# Designing a minibinder for a Deinococcus DIP1984 family protein

Target sequence: MILAEALIRRKEFKTRIADLQRRLQSVLVVQEGDTPFENPQELLTLLGDMLGEYQALIAAIHRTNLIARLPDGRSLTEAIVARDILDERMAILRGLADQAGRVSERIAHSELRYVPQVDVAELRRTVDRCAQERRRLDVQIQATNWRVDLVAASVQ

Starting binder, 68 residues: QRLSERAEAFERFADEALERSEGDPSSDDIARVAEAFADLIDGDEENEEEAWDFFQRFMRAAGGNADQ

Co-folded model of the target and the binder:
């Protein structure tokens, strides 16, 4: 199984578990004299089995992310972290550029104005470069997801 | 070369993969499209955002949600 298929299956497990939880909630308690539509003990056993499979799948994805390599030699784990930090950097710098841009609209009563201490245009250019880097990194992550095989479970 | 020519060639390649598979391309085809897109944007920065939007639409149609 390739890594991308495992990622899709992981998302499907989340949906299946949520559906099973709803089915349990509907049959967990019934009015005296009623019979639940499904057997709650059977659903609990199914939930336990499904959670076990889900756990094994998540662990296999994490192992694969540590081994898989992008063309620049980074692991998939390192690449995902780098992408997340690019997002954080862009959000911070964009907010700072917006704040510094607004300060130039203020005029003091003494005809002295507030003056930005940073080059706002350069901050915005840095955000644009980060956005480009983020897109390039993200496509490399996606290409890797579809190229590499999921690492087999170590034992069972 | 210009991005629009290379971008059009990429888009035809991806569309042919979808058409050939009747909207359900193999994982190998998806990986080839992802690699072709990676090669496209590596050398051309002016129209990268348009090509990125097309690639994202392809991945939604073909690969489902394999995000991490």
């Amino acid at each position: 199984m390739i890594l991308a298929e495992a990622l899709i299956r992981r998302k499907e497990f989340k949906t299946r578990i949520a559906d099973l939880q709803r089915r349990l909630q509907s049959v967990l308690v019934v009015q005296e004299g009623d019979t639940p539509f499904e057997n709650p003990q059977e659903l609990l056993t199914l939930l336990g089995d499904m959670l076990g499979e889900y756990q094994a799948l998540i662990a296999a994805i994490h192992r694969t992310n540590l081994i898989a390599r992008l063309p620049d030699g980074r692991s998939l784990t390192e690449a995902i972290v780098a992408r997340d930090i690019l997002d954080e950097r862009m959000a911070i710098l964009r907010g700072l550029a917006d704040q510094a841009g607004r300060v130039s609209e203020r005029i003091a009563h003494s005809e002295l104005r507030y003056v930005p201490q940073v080059d706002v245009a350069e901050l915005r250019r840095t955000v644009d470069r980060c956005a480009q880097e983020r897109r390039r990194l993200d496509v490399q992550i996606q290409a890797t997801n579809w190229r590499v095989d999921l690492v087999a479970a170590s034992v069972q | 070369q210009r991005l629009s020519e290379r971008a059009e060639a990429f888009e035809r390649f991806a569309d042919e993969a979808l058409e050939r598979s009747e909207g359900d391309p193999s994982s190998d085809d998806i990986a080839r499209v992802a690699e072709a897109f990676a090669d496209l944007i590596d050398g051309d920065e002016e129209n990268e955002e348009e090509a990125w939007d097309f690639f994202q639409r392809f991945m939604r149609a073909a690969g489902g949600n394999a995000d991490q």

The site centers on a target helix running from charged Arg135, Arg136 and Asp138, past Val139 and Gln142, to Trp146. The binder lays helices 2 and 3 along it, while its C-terminal tail reaches toward target Leu7, Arg10 and Ile80. All structures and binding effects described here are computed predictions, with no laboratory measurement behind them. Each design modifies the parent sequence, meaning the best one so far.

## 1. Asp28Glu, Glu35Lys, Glu48Tyr

Together, Asp28Glu, Glu35Lys and Glu48Tyr are predicted to diminish binding. In the parent sequence, Glu35 forms a salt bridge with target Arg147, Glu48 pairs with target Arg135 and Arg136, and Asp28 has no consistent partner. The variant cannot be placed reliably, so blaming the lost charge pairs is only an inference. The changes are dropped.

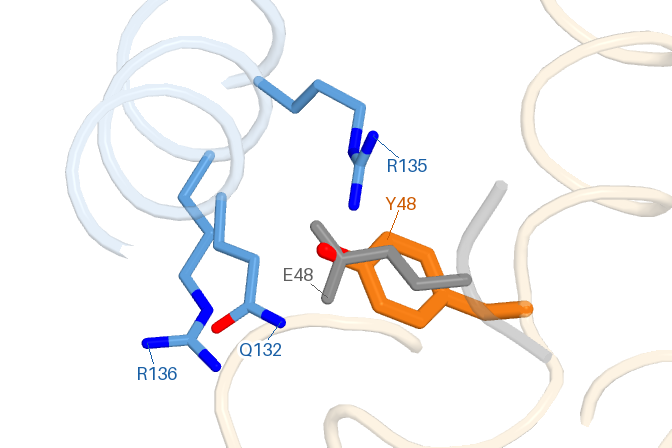
Glu48Tyr, with the old side chain in gray, the new one in orange, and target Gln132, Arg135 and Arg136 in blue. Dashes in these pictures mark polar contacts in a single prediction; the text goes by what most predictions agree on, which may be fewer bonds.

## 2. Ile30Leu, Ile41Val, Asn65Ile

Predicted binding diminishes sharply with Ile30Leu, Ile41Val and Asn65Ile. In the parent sequence, Ile30 rests on target Trp146, Ile41 on target Arg136 and Val139, and Asn65 on target Lys11. Reshaping the isoleucines might spoil their fit, but no dependable pose emerges and no change is isolated. None is kept.

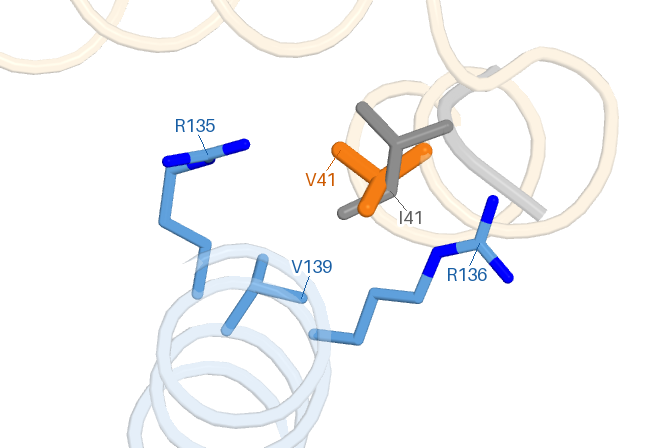
Ile41Val beside target Arg135, Arg136 and Val139, with the variant overlaid on the earlier pose.

## 3. Trp52Tyr

Trp52Tyr, in binder helix 3, is predicted to boost binding. Both rings lie against target Arg135, Asp138 and Val139, but tyrosine adds a hydrogen bond to Asp138. A ring carrying a hydroxyl plausibly suits this partly greasy, partly charged patch. Although binder Glu35 loses its salt bridge to target Arg147, this design becomes the parent sequence.

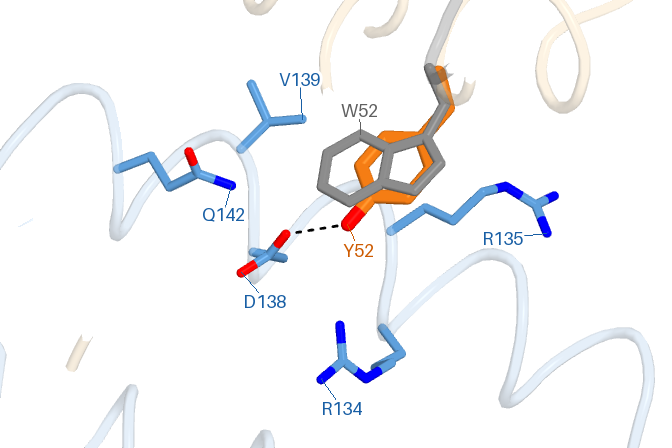
Trp52Tyr among target Arg135, Asp138, Val139 and Gln142.

## 4. Met59Leu

Met59Leu, further along helix 3, is expected to diminish binding. Methionine reaches target Trp146, whereas the shorter, branched leucine settles against target Gln142. Among other shifts, binder Phe55 loses contact with target Val139. Methionine's reach and flexibility probably help cover the tryptophan, and Met59 stays.

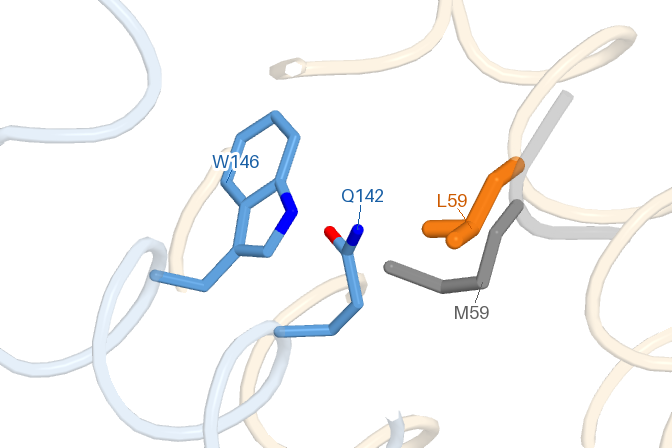
Met59Leu with target Gln142 and Trp146.

## 5. Gln56Met

Gln56Met leaves predicted binding about the same. This helix 3 glutamine hydrogen bonds to target Gln142, while methionine only grazes that residue and target Asp138. The bond seems to be worth little, perhaps because water can substitute for it. The parent sequence stands.

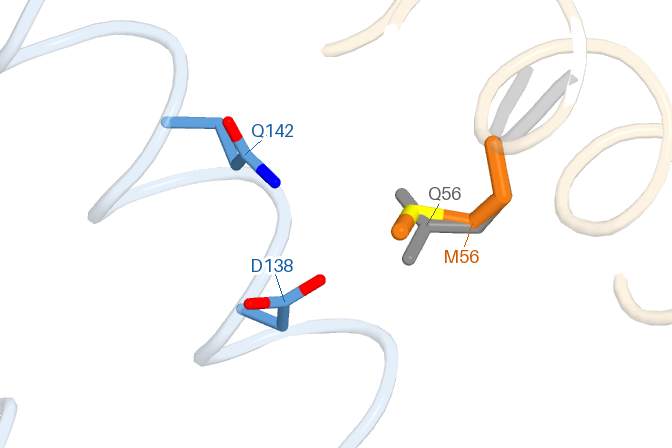
Gln56Met near target Asp138 and Gln142.

## 6. Asp44Glu, Gln56Leu

Combining Asp44Glu with Gln56Leu is predicted to boost binding, and both are carried forward. Binder loop residue 44 only brushes target Arg136 in either form. Leu56, like methionine before it, trades the hydrogen bond for marginal contact with target Asp138 and Gln142. These contacts do not explain the gain, and neither change can be credited alone.

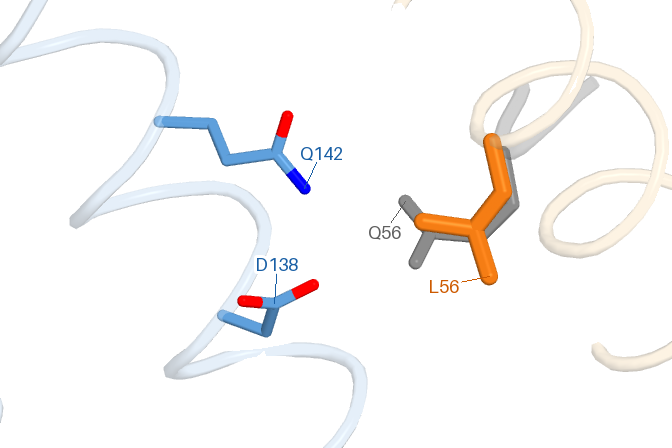
Gln56Leu near target Asp138 and Gln142.

## 7. Gly64Leu

With Gly64Leu, modelled binding is greatly diminished, and the change is discarded. Gly64 sits in the binder's tail without a persistent target contact, and the variant's placement is too uncertain to interpret. Glycine allows backbone angles that leucine disfavors, which may matter for the tail as it is arranged in this parent sequence.

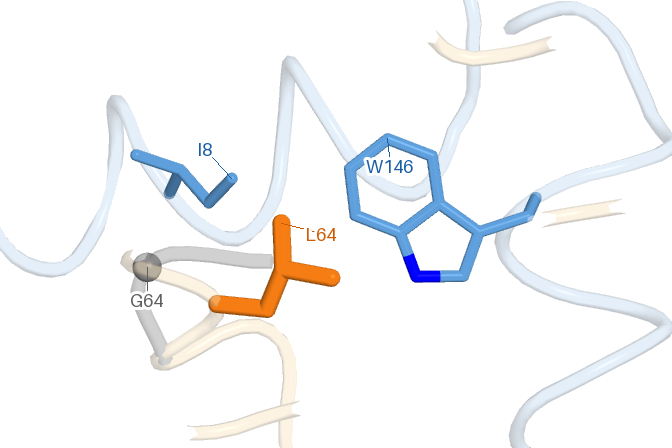
Gly64Leu with target Ile8 and Trp146.

## 8. Ala31Met, Asn65Tyr

The pair Ala31Met and Asn65Tyr is predicted to diminish binding. Binder residue 31 touches target Trp146 either way. Residue 65 leaves target Lys11 to lie against Asp138 and Gln142, hydrogen bonding to Asp138, and the tail backbone gains bonds to target Gln142 and Trp146.

Helix 2, however, loses contacts at Ser27, Ala34 and Ile41. The bulkier Met31 may be nudging it away, though the two changes are not separated here. The design is set aside.

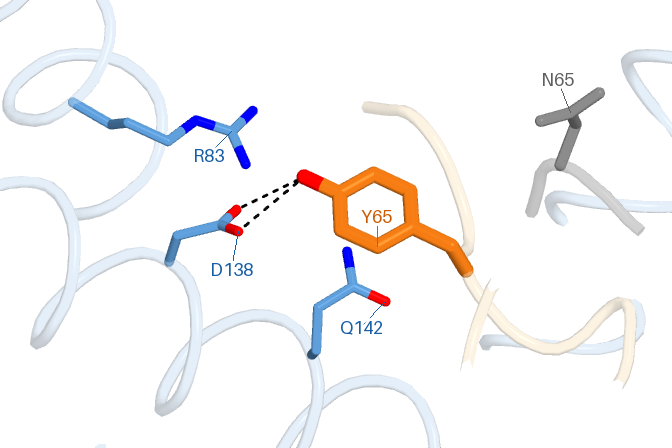
Asn65Tyr with target Arg83, Asp138 and Gln142, the old binder overlaid on the new pose.

## 9. Phe37Met, Asn65Tyr, Gln68Asn

A boost in binding is predicted for Phe37Met, Asn65Tyr and Gln68Asn, and all three enter the parent sequence. Met37 preserves the helix 2 contact with target Val139. At the tail's tip, Asn68 still meets target Leu7 and Ile80 and hydrogen bonds to target Asn65 and Asn145, though the backbone bond to target Arg83 goes.

Binder Tyr65 engages target Asp138 and Gln142 as in design 8, and the same backbone bonds appear, from Gly64 to target Trp146 and from Ala66 to target Gln142. That repetition suggests the tyrosine reorganizes the tail, but the improvement belongs to the three changes jointly.

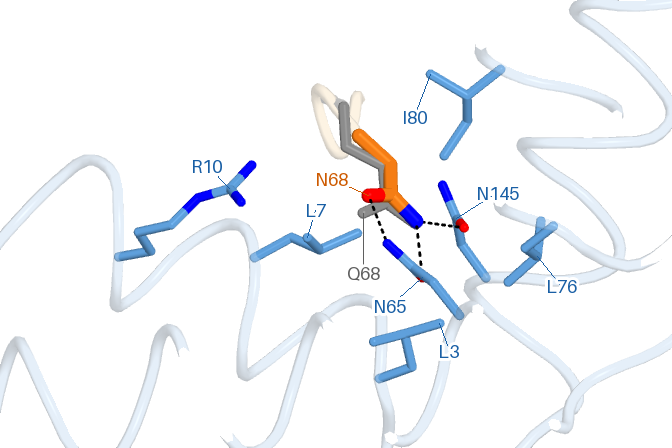
Gln68Asn surrounded by target Leu7, Arg10, Asn65, Ile80 and Asn145.

## 10. Ala31Ser, Met59Leu, Gly64Leu

Ala31Ser, Met59Leu and Gly64Leu diminish computed binding and are not adopted. All three border target Trp146. Polar Ser31 only skims the ring that alanine sat against, Leu59 again shifts to target Gln142, and Leu64 adds contact with the ring while retaining the backbone bond. Binder Glu48 also loses its salt bridge to target Arg136, although Asp42 gains one. Poorer coverage of the tryptophan by the helices is a reasonable explanation.

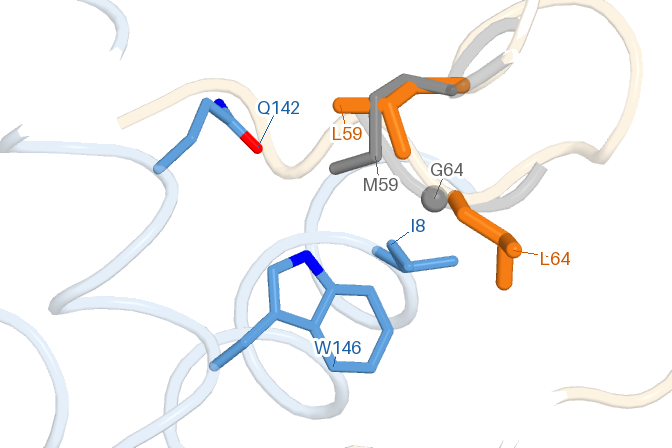
Gly64Leu and Met59Leu around target Ile8, Gln142 and Trp146.

## 11. Glu49Asp, Tyr52Glu

Glu49Asp with Tyr52Glu is predicted to diminish binding severely. In helix 3, Asp49 forms a salt bridge with target Arg135, where glutamate simply leaned against it. Glu52 touches target Arg135, Arg136 and Val139 but no longer engages Asp138. An acid is a poor partner for that aspartate and offers less nonpolar surface than a ring, which likely outweighs the new charge pair. Neither change is kept.

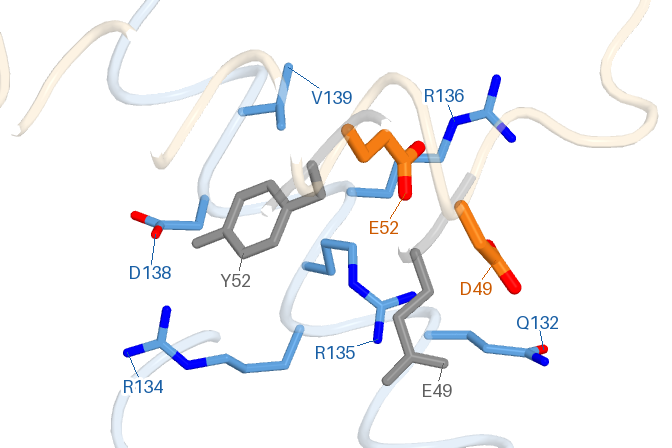
Tyr52Glu and Glu49Asp facing target Arg135, Arg136, Asp138 and Val139.

## 12. Gly64Leu

On the current parent sequence, Gly64Leu makes essentially no difference to predicted binding, so glycine stays. Leucine keeps the backbone bond to target Trp146 and adds side-chain contact there, while other contacts come and go. The contrast with design 7 suggests the rearranged tail can accommodate it. The result also points to Ala31Ser, Met59Leu or both as the liability in design 10.

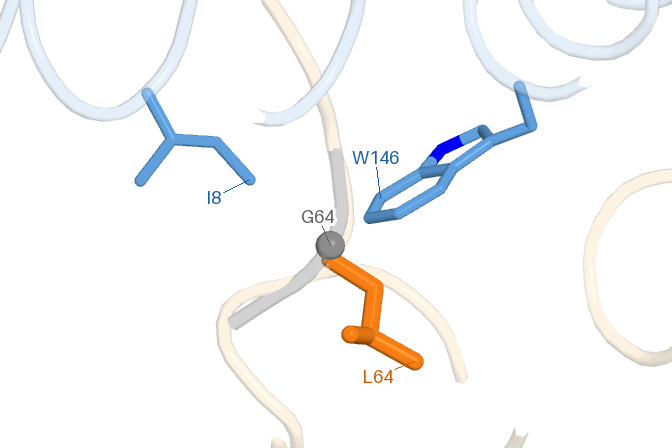
Gly64Leu beside target Ile8 and Trp146.

## 13. Ser27Asn, Phe55Gln, Ala66Tyr

Binding is expected to diminish greatly under Ser27Asn, Phe55Gln and Ala66Tyr. Asn27 keeps the hydrogen bond to target Glu5 and adds contact with Trp146, but Gln55 hardly reaches target Val139 and Gln142, which phenylalanine covered. In the tail, Tyr66 meets target Leu7, Ile8 and Trp146, while backbone bonds to target Asn145 and, from Gly64, to Trp146 disappear. Either the missing ring or a crowded tail could be responsible. The parent sequence is unchanged.

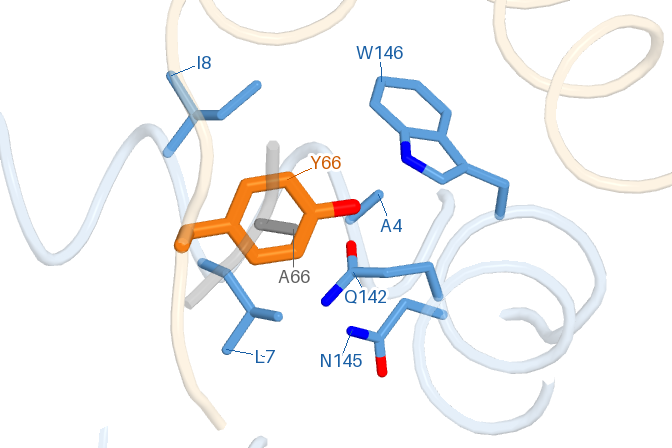
Ala66Tyr among target Ala4, Leu7, Ile8, Gln142, Asn145 and Trp146.

## 14. Ile30Gln, Leu56Phe, Tyr65Lys

Ile30Gln, Leu56Phe and Tyr65Lys are predicted to diminish binding strongly and are dropped. Gln30 still touches target Trp146, now with a polar side chain, and Phe56 finds no lasting partner. Lys65 gives up the tyrosine's hold on target Asp138, despite its complementary charge, and only brushes Gln142. Binder Met59 and Gly64 also lose their interactions with Trp146, so the cost may be spread over both patches.

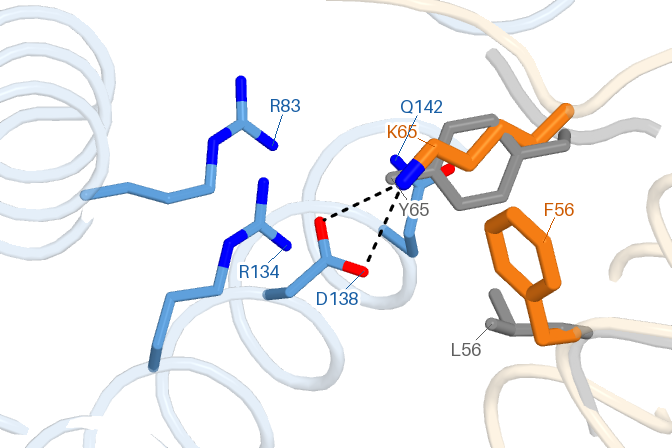
Tyr65Lys and Leu56Phe with target Arg83, Arg134, Asp138 and Gln142.

## 15. Glu48Lys, Glu49Met, Asn68Asp

For Glu48Lys, Glu49Met and Asn68Asp, the prediction is diminished binding. Lys48 loses the salt bridges to target Arg135 and Arg136, as one would expect from like charges, while Met49 stays against Arg135. Asp68 gains a salt bridge to target Arg83 but gives up the hydrogen bonds to target Asn65 and Asn145. The charge reversal is a natural suspect, though it is not tested alone. Nothing carries forward.

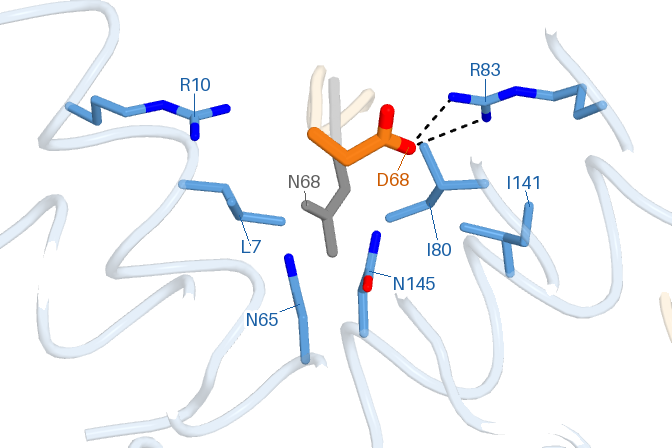
Asn68Asp with target Arg10, Asn65, Ile80, Arg83 and Asn145.

## 16. Tyr52Ile

Tyr52Ile is predicted to diminish binding by a wide margin, so tyrosine remains. Isoleucine still touches target Arg135 and Val139 but loses both the contact and the hydrogen bond with Asp138. Considering tryptophan and glutamate as well, this position appears to prefer a flat ring that spans the patch, ideally one that also bonds to the aspartate.

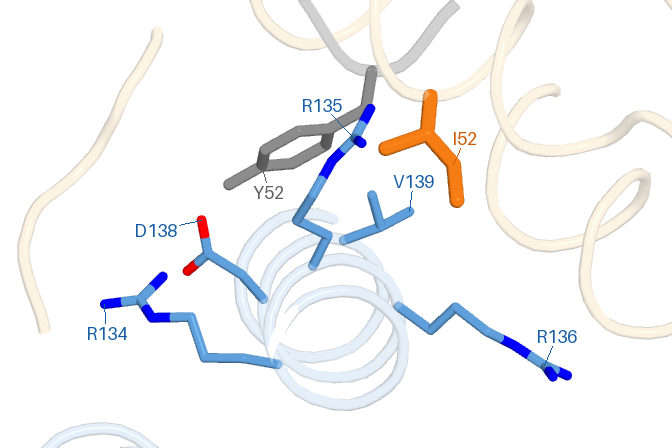
Tyr52Ile against target Arg135, Asp138 and Val139.

## The resulting binder

Design 9 is the best overall, with predicted binding far above the start and a confidently modelled interface. It carries Phe37Met, Asp44Glu, Trp52Tyr, Gln56Leu, Asn65Tyr and Gln68Asn.

Final sequence: QRLSERAEAFERFADEALERSEGDPSSDDIARVAEAMADLIDGEEENEEEAYDFFLRFMRAAGGYADN

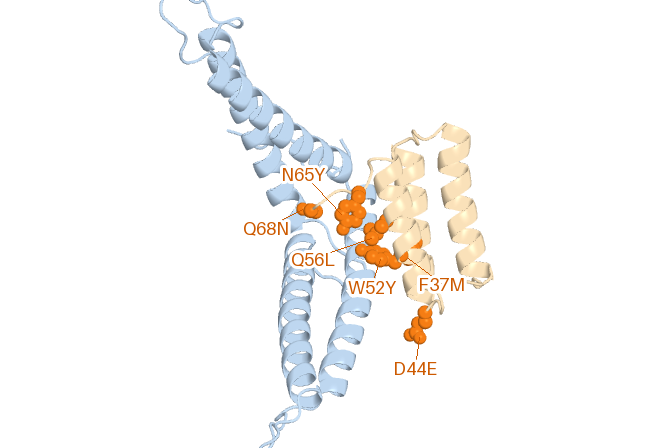
The whole final complex, with the target in pale blue, the binder in pale orange, and side chains that differ from the start as orange spheres.

## What this target wants from a binder

The predictions most clearly favor tyrosine at binder position 52, spanning target Arg135, Asp138 and Val139, and a long, flexible methionine at 59, reaching target Trp146. Single changes support both.

The evidence elsewhere on the main interface comes from combined changes and is less direct. It favors nonpolar Ile30 and small Ala31 against target Trp146, hydrophobic residues at 37, 41 and 55 around target Val139, and an acid at 48 facing target Arg135 and Arg136. The preferred tail has Tyr65 on target Asp138, a small residue at 66 whose backbone can bond to the target, and an amide at 68 for target Asn65 and Asn145. Binder position 56 can do without its hydrogen bond.

The predictions argue against removing the rings at binder positions 52, 55 and 65, making 30 or 31 polar, or putting a positive charge at 48. Glycine is the safer choice at 64, where leucine is neutral in one background and very costly in another.